Designing a minibinder against a putative dsRNA-binding protein

The surface to be covered belongs to a putative dsRNA-binding protein from Hoylesella saccharolytica. It spans a helix rich in basic and hydrophobic side chains, neighbouring strands and loops with exposed leucines, and part of a helix near the C-terminus.

Target sequence: MEKSIKKIINGVKCEFYLTEDGKYTVRVKDNEEATRKLLGACKHKSVRADKLHFFIRGIKEKIENGALEGEPIKNISFEDAPQPNDNPIIRLGELIQKIYGENIETEVLSVLGDDHCPLVTVRITLPNGDYETASAGNQKVARKIAAKKLLDRIG

The binder has 89 residues and three helices.

Starting sequence: QFNFFFGKLSEAELKKELRKIVSYVKDIIDVFYFFAENGLSKEVKQVLLEDLEEQKEKVQALLKHNPDHKDLRALLIVIEDQLRDVRRA

A model of the two together, with the target as the first chain:
Amino acid sequence: MEKSIKKIINGVKCEFYLTEDGKYTVRVKDNEEATRKLLGACKHKSVRADKLHFFIRGIKEKIENGALEGEPIKNISFEDAPQPNDNPIIRLGELIQKIYGENIETEVLSVLGDDHCPLVTVRITLPNGDYETASAGNQKVARKIAAKKLLDRIG
Amino acid sequence: QFNFFFGKLSEAELKKELRKIVSYVKDIIDVFYFFAENGLSKEVKQVLLEDLEEQKEKVQALLKHNPDHKDLRALLIVIEDQLRDVRRA
Repeated sequence: MEKSIKKIINGVKCEFYLTEDGKYTVRVKDNEEATRKLLGACKHKSVRADKLHFFIRGIKEKIENGALEGEPIKNISFEDAPQPNDNPIIRLGELIQKIYGENIETEVLSVLGDDHCPLVTVRITLPNGDYETASAGNQKVARKIAAKKLLDRIG
Repeated sequence: QFNFFFGKLSEAELKKELRKIVSYVKDIIDVFYFFAENGLSKEVKQVLLEDLEEQKEKVQALLKHNPDHKDLRALLIVIEDQLRDVRRA
């Protein structure tokens, strides 16, 4: 079970995670010095769940405004865990092929924001006309969300 | 030409404001799905709804002065779809 929100902000790999005291904070992946420097620039070093999206915005602003200037940027991908066999896009495609003998249709409805950090919106449409949309930071994640929504509806 | 009457914001200011709204909406979406997978409380749900409504109002105000702006129209649709998803959760 994933316990963090992972974001890459100006090449900085950040994890927003739940601590033992029930609050959320941030770390720079594999870089304690950058983490300490980033948190040292923060008025609040941790937040409750209902403030997490505000906290994320604040961290993005600090990094974009140079809070980590002079720190080496590590270009380490977030860890490549083995992909689970339970991919909702694959599962939906197999189910729909079984039921209808046809393929799902996927389209990109919009790409908003900067090329480096877009908000991508997709639609997946079933052969019967049912569809769902989803938005995420990239097309692959958006498609997984839309597919999961359709699977939940089918049961 | 009527292009000089660009509402309350210059073209550069509009682009900057749009970028900020998109970035924030993206963060709201990320937080929503994180909690939807790990347990979404009524308190978090309500705050996300309030913030999405606030962003919707900002986009609608920008559209009032820029009614044919394609990215603002697309963003409004994204926010409305996300409001529906959060309400159903």

All structures and binding outcomes here are computed, and none has been tested by experiment. Each step applies swaps to the reference, the best design so far, which is initially the starting sequence. Swaps always name binder residues.

1. S23Y and V47M replace Ser23 in helix 1, which hydrogen-bonds to target Lys60, and Val47 in helix 2, which rests on target His53. The variant is predicted to bind about as well as the reference, which stays. The new tyrosine meets target Cys117, and the methionine reaches target Asp50 and Phe54. Fresh packing may offset the lost hydrogen bond.

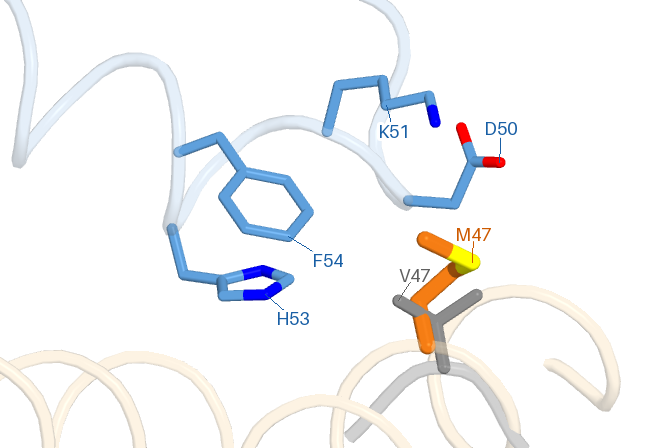
V47M, with the old side chain in gray, the new one in orange, and target Asp50, Lys51, His53 and Phe54 in blue. Each close-up shows one of several predicted models, with close polar atoms joined by dashes; some don't hold up in repeat predictions, and the text doesn't count them.

2. S23L, K26S, V47I and V78W span all three helices. Binder Ser23 and Val47 touch the partners just described, Lys26 bonds to the backbone of target Cys117 and Pro118 and lies against target Leu119, and Val78 touches target Thr121. This combination is predicted to bind far worse and is dropped. The binder cannot be placed reliably on the target, so there are no new contacts to explain the loss.

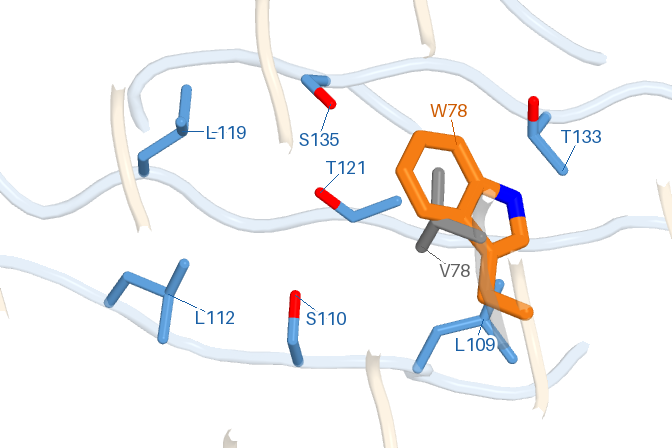
V78W beside target Ser110, Leu112, Leu119, Thr121, Thr133 and Ser135.

3. V22L changes a helix 1 valine lying against target Leu112 and Leu119, and L48K changes a helix 2 leucine on target His53. Together they are predicted to diminish binding, and neither is kept. Binder Leu22 retains the valine's partners, whereas Lys48 gives up the histidine and sits near target Lys51. Charge repulsion is a plausible cause, though extra bulk at position 22 may contribute.

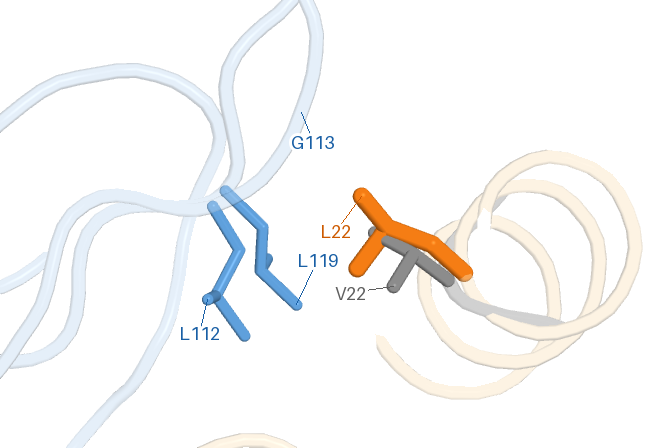
V22L with target Leu112, Gly113 and Leu119.

4. V22Q and S23Y alter adjacent residues, the valine on target Leu112 and Leu119 and the serine bonded to target Lys60. The result is predicted to bind much worse, so the reference stands. Binder Gln22 stays against the leucines, Tyr23 bonds to target Asp114 and touches Cys117, and binder Lys26 loses its hydrogen bonds to the target backbone. Since S23Y is tolerated in step 1, suspicion falls on placing a polar amide against a hydrophobic patch.

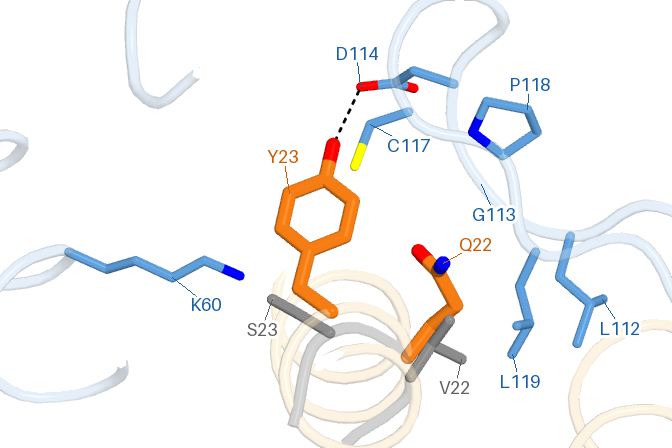
V22Q and S23Y among target Lys60, Leu112, Asp114, Cys117 and Leu119.

5. F2Y, K26R, Y33W and A74L come together. In the binder, loop residue Phe2 has no lasting contact, Lys26 holds the backbone of target Cys117 and Pro118, Tyr33 in helix 1 touches target Ile145, and Ala74 in helix 3 touches target Leu112. The set is predicted to boost binding and becomes the reference. Binder Arg26 keeps the bond to target Pro118 and lies along Cys117, Leu119 and Gly137, although near the target's positive Lys7. The tryptophan adds contact with target Lys149, the leucine adds target Ser110, and the loop tyrosine remains free. Larger side chains probably cover more surface, but no single swap can take the credit.

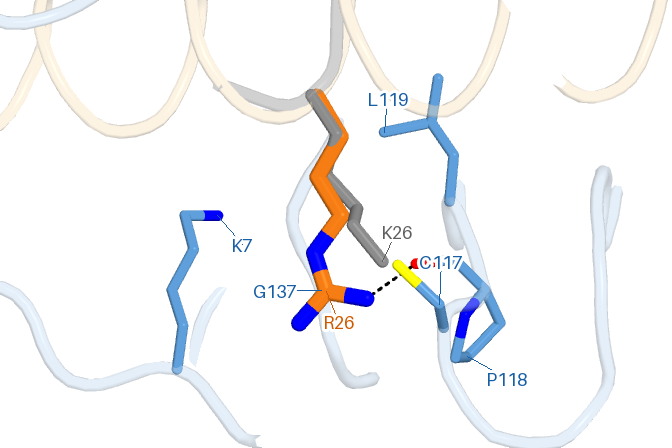
K26R with target Lys7, Cys117, Pro118, Leu119 and Gly137.

6. Y24D replaces a helix 1 tyrosine resting on target His53 and Arg57, while V47S replaces a valine that now only grazes target Asp50, His53 and Phe54. This design is predicted to bind better, and both swaps enter the reference. Binder Asp24 forms salt bridges with target Arg57 and Lys60, and binder Ser47 hydrogen-bonds to the backbone of target Asp50. Binder Lys20 also pairs with target Glu61. Polar groups seem to suit this charged target helix, though the swaps' effects cannot be separated.

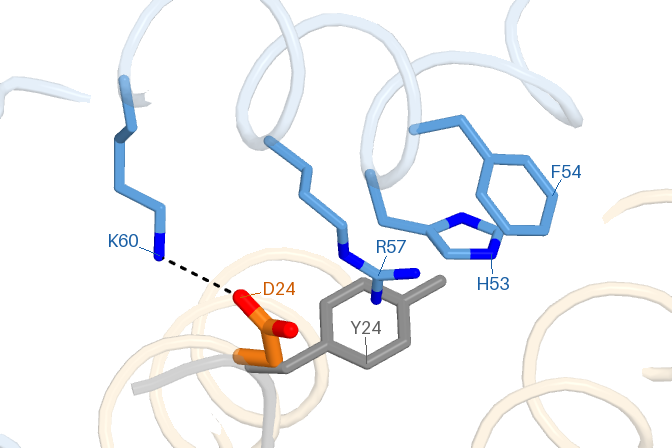
Y24D with target His53, Phe54, Arg57 and Lys60.

7. K42R and H65N change helix 2 residues that have no regular partner on the target. Predicted binding is essentially unchanged, and the swaps are left behind. Neither new side chain engages the target, which probably explains the tie.

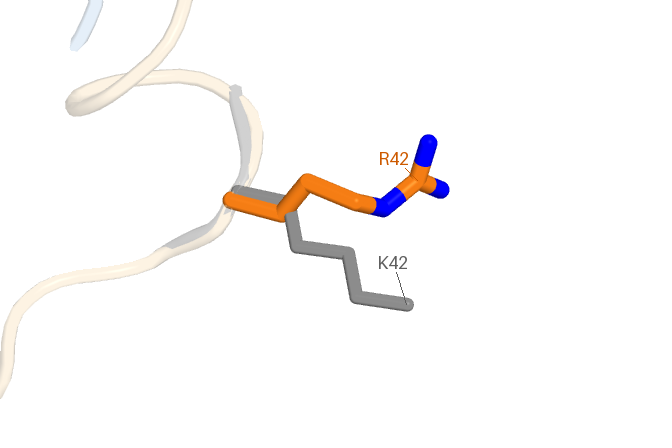
K42R, with no target residue near enough to show.

8. R26S removes the arginine bonded to target Pro118, and W33H removes the tryptophan covering target Ile145 and Lys149. The pair is predicted to diminish binding and is discarded. The serine merely brushes target Leu119 and Gly137, while the histidine keeps only target Ile145. Shorter side chains likely lack the reach to maintain the earlier contacts.

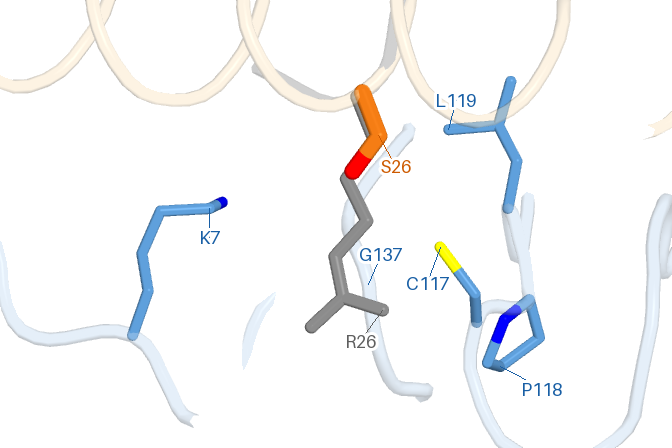
R26S beside target Lys7, Cys117, Pro118, Leu119 and Gly137.

9. D24I, D27M, I28E and F34W all fall in helix 1. Binder Asp24 pairs with target Arg57 and Lys60, and binder Asp27 with target Lys7 and Lys60. The isoleucine at 28 skims target His53 and Arg57, and the phenylalanine sits against target Lys3, Ser4, Ile5 and Tyr24. The variant is predicted to bind far worse and is set aside. The aspartates' salt bridges vanish, and the tryptophan retains only target Ile5 and Tyr24. Binder Glu28 pairs with target Arg57, apparently without compensating. Lost charge pairing is a likely contributor.

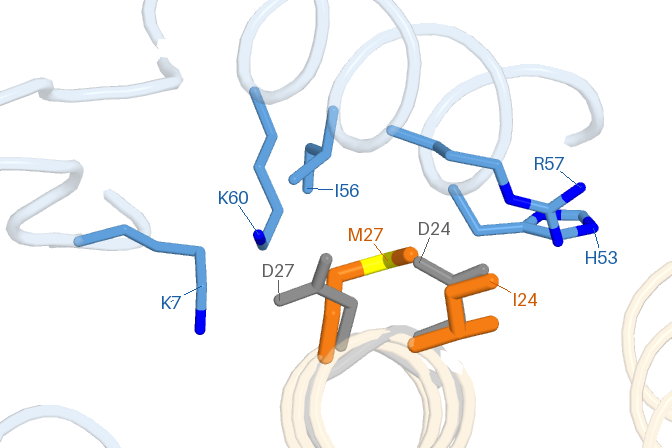
D27M and D24I with target Lys7, His53, Ile56, Arg57 and Lys60.

10. D24Y, W33N, A61G and L74A replace, respectively, the aspartate paired with target Arg57 and Lys60, the tryptophan on target Ile145 and Lys149, a helix 2 alanine outside the interface, and the leucine on target Leu112. The design is predicted to bind about equally well, leaving the reference in place. Binder Tyr24 lies on target Arg57 and bonds to Glu61, the asparagine makes only glancing contact, and the new alanine still touches target Leu112. These contacts do not readily explain why the losses cost so little.

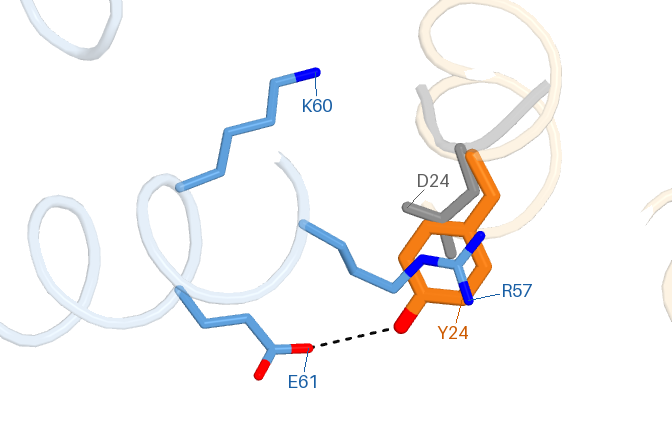
D24Y with target Arg57, Lys60 and Glu61.

11. W33H and L74A shrink the side chains covering target Ile145 and Lys149, and target Leu112, respectively. Predicted binding holds level, and the reference stays. The histidine keeps target Ile145 and the alanine keeps target Leu112. Because W33H is tolerated here, R26S becomes the likelier cause of the decline in step 8.

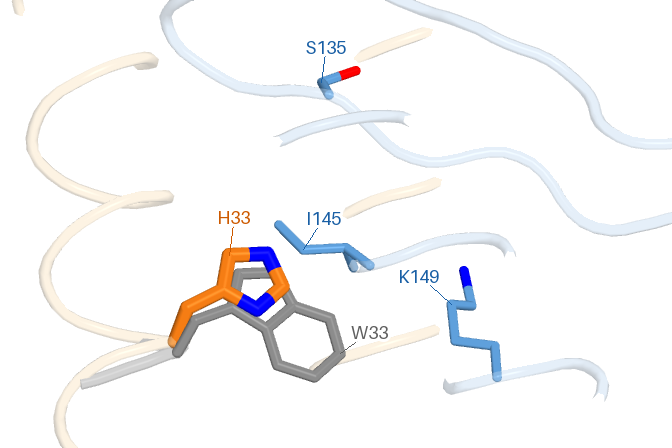
W33H beside target Ser135, Ile145 and Lys149.

12. L14V in helix 1 and A61G in helix 2 affect residues without persistent target contacts. They are predicted to neither boost nor diminish binding and are not adopted. The replacements also stay out of the interface, presumably leaving it undisturbed.

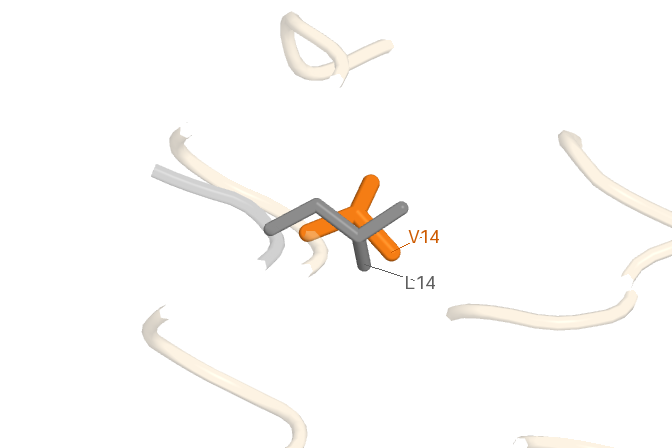
L14V, with no target residue close enough to appear.

13. F35Q replaces a helix 1 phenylalanine nestled against target Tyr24, Ala49 and Leu52, and L74A trims the leucine on target Leu112. The variant is predicted to bind much like the reference, which is retained. The glutamine hydrogen-bonds to the backbone of target Ala49, and binder Asp51 gains a bond to target His53. These polar contacts may make up for the missing ring.

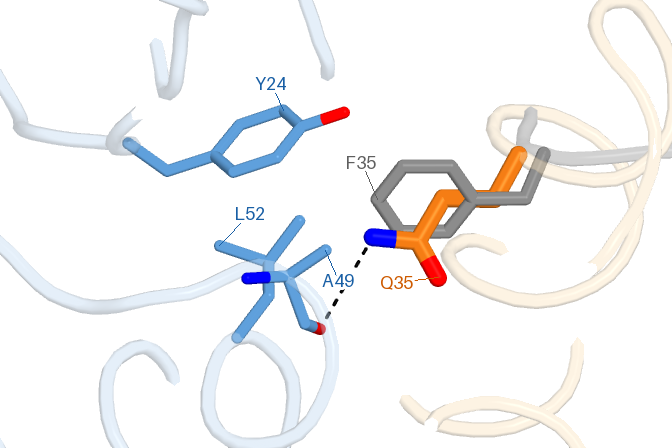
F35Q with target Tyr24, Ala49 and Leu52.

14. F34H, F35L, D71Y and V78H alter helices 1 and 3. Both phenylalanines touch target Tyr24 and its surroundings, the aspartate lies on target Leu112, and the valine lightly meets target Leu119, Thr121 and Ser135. This design is predicted to bind worse and is not kept. Binder His34, Tyr71 and His78 gain hydrogen bonds to target Tyr24, the Gly113 backbone and Ser110, respectively, while binder Leu35 misses target Leu52. The new bonds may not repay the cost of burying polar groups and losing hydrophobic packing.

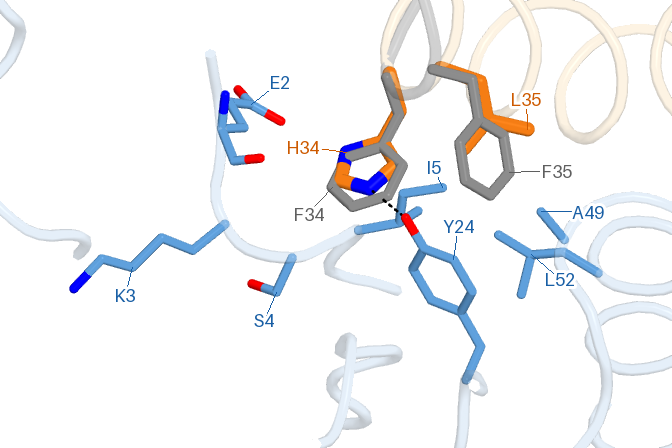
F34H and F35L among target Lys3, Ser4, Ile5, Tyr24, Ala49 and Leu52.

15. D24N neutralizes the aspartate paired with target Arg57 and Lys60, and Q60E changes a helix 2 glutamine outside the interface. No appreciable change in binding is predicted, so the reference remains. The asparagine hydrogen-bonds to target Arg57, and the glutamate finds no steady partner. As in step 10, negative charge at binder position 24 appears dispensable.

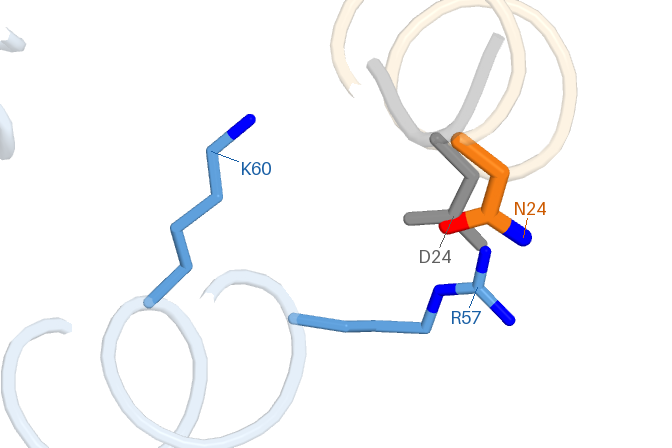
D24N beside target Arg57 and Lys60.

The best design overall comes from step 6. It carries F2Y, Y24D, K26R, Y33W, V47S and A74L, and is predicted to bind better than the start, with a confidently modelled interface.

Final sequence: QYNFFFGKLSEAELKKELRKIVSDVRDIIDVFWFFAENGLSKEVKQSLLEDLEEQKEKVQALLKHNPDHKDLRLLLIVIEDQLRDVRRA

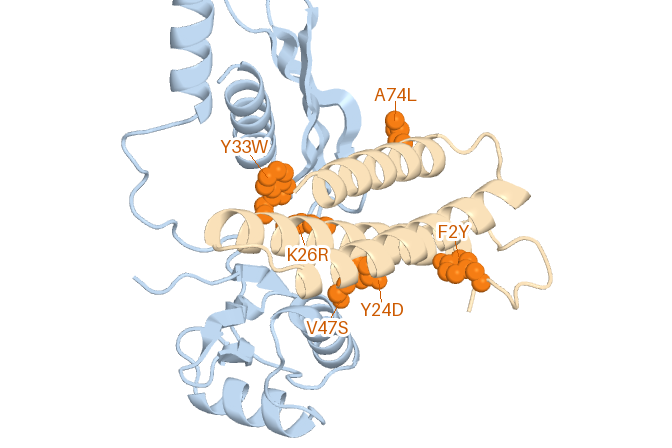
The final complex, with the target pale blue, the binder pale orange, and side chains that differ from the start as orange spheres.

The predictions favor a binder whose first helix carries most of the interface. They suggest a small hydrophobic residue at position 22 against target Leu112 and Leu119, and a long hydrogen-bond donor, arginine or lysine, at 26 to reach the backbone of target Pro118. The best model also places aspartates at 27 and 30 by target Lys7, with the former reaching Lys60, phenylalanine at 34 against target Ile5 and Tyr24, and leucine at 48 on target His53.

Other binder positions look more permissive: 24 accepts aspartate, asparagine or tyrosine, 33 accepts tryptophan, histidine or asparagine, 35 accepts phenylalanine or glutamine, and 74 accepts leucine or alanine. Serine at 47 may help by bonding to the target backbone.

The predictions argue against glutamine at 22, serine at 26, lysine at 48, hydrophobic replacement of both aspartates at 24 and 27, and trading hydrophobic packing at 34 and 35 for new polar contacts all at once. Because every step combines swaps, each of these preferences remains an inference.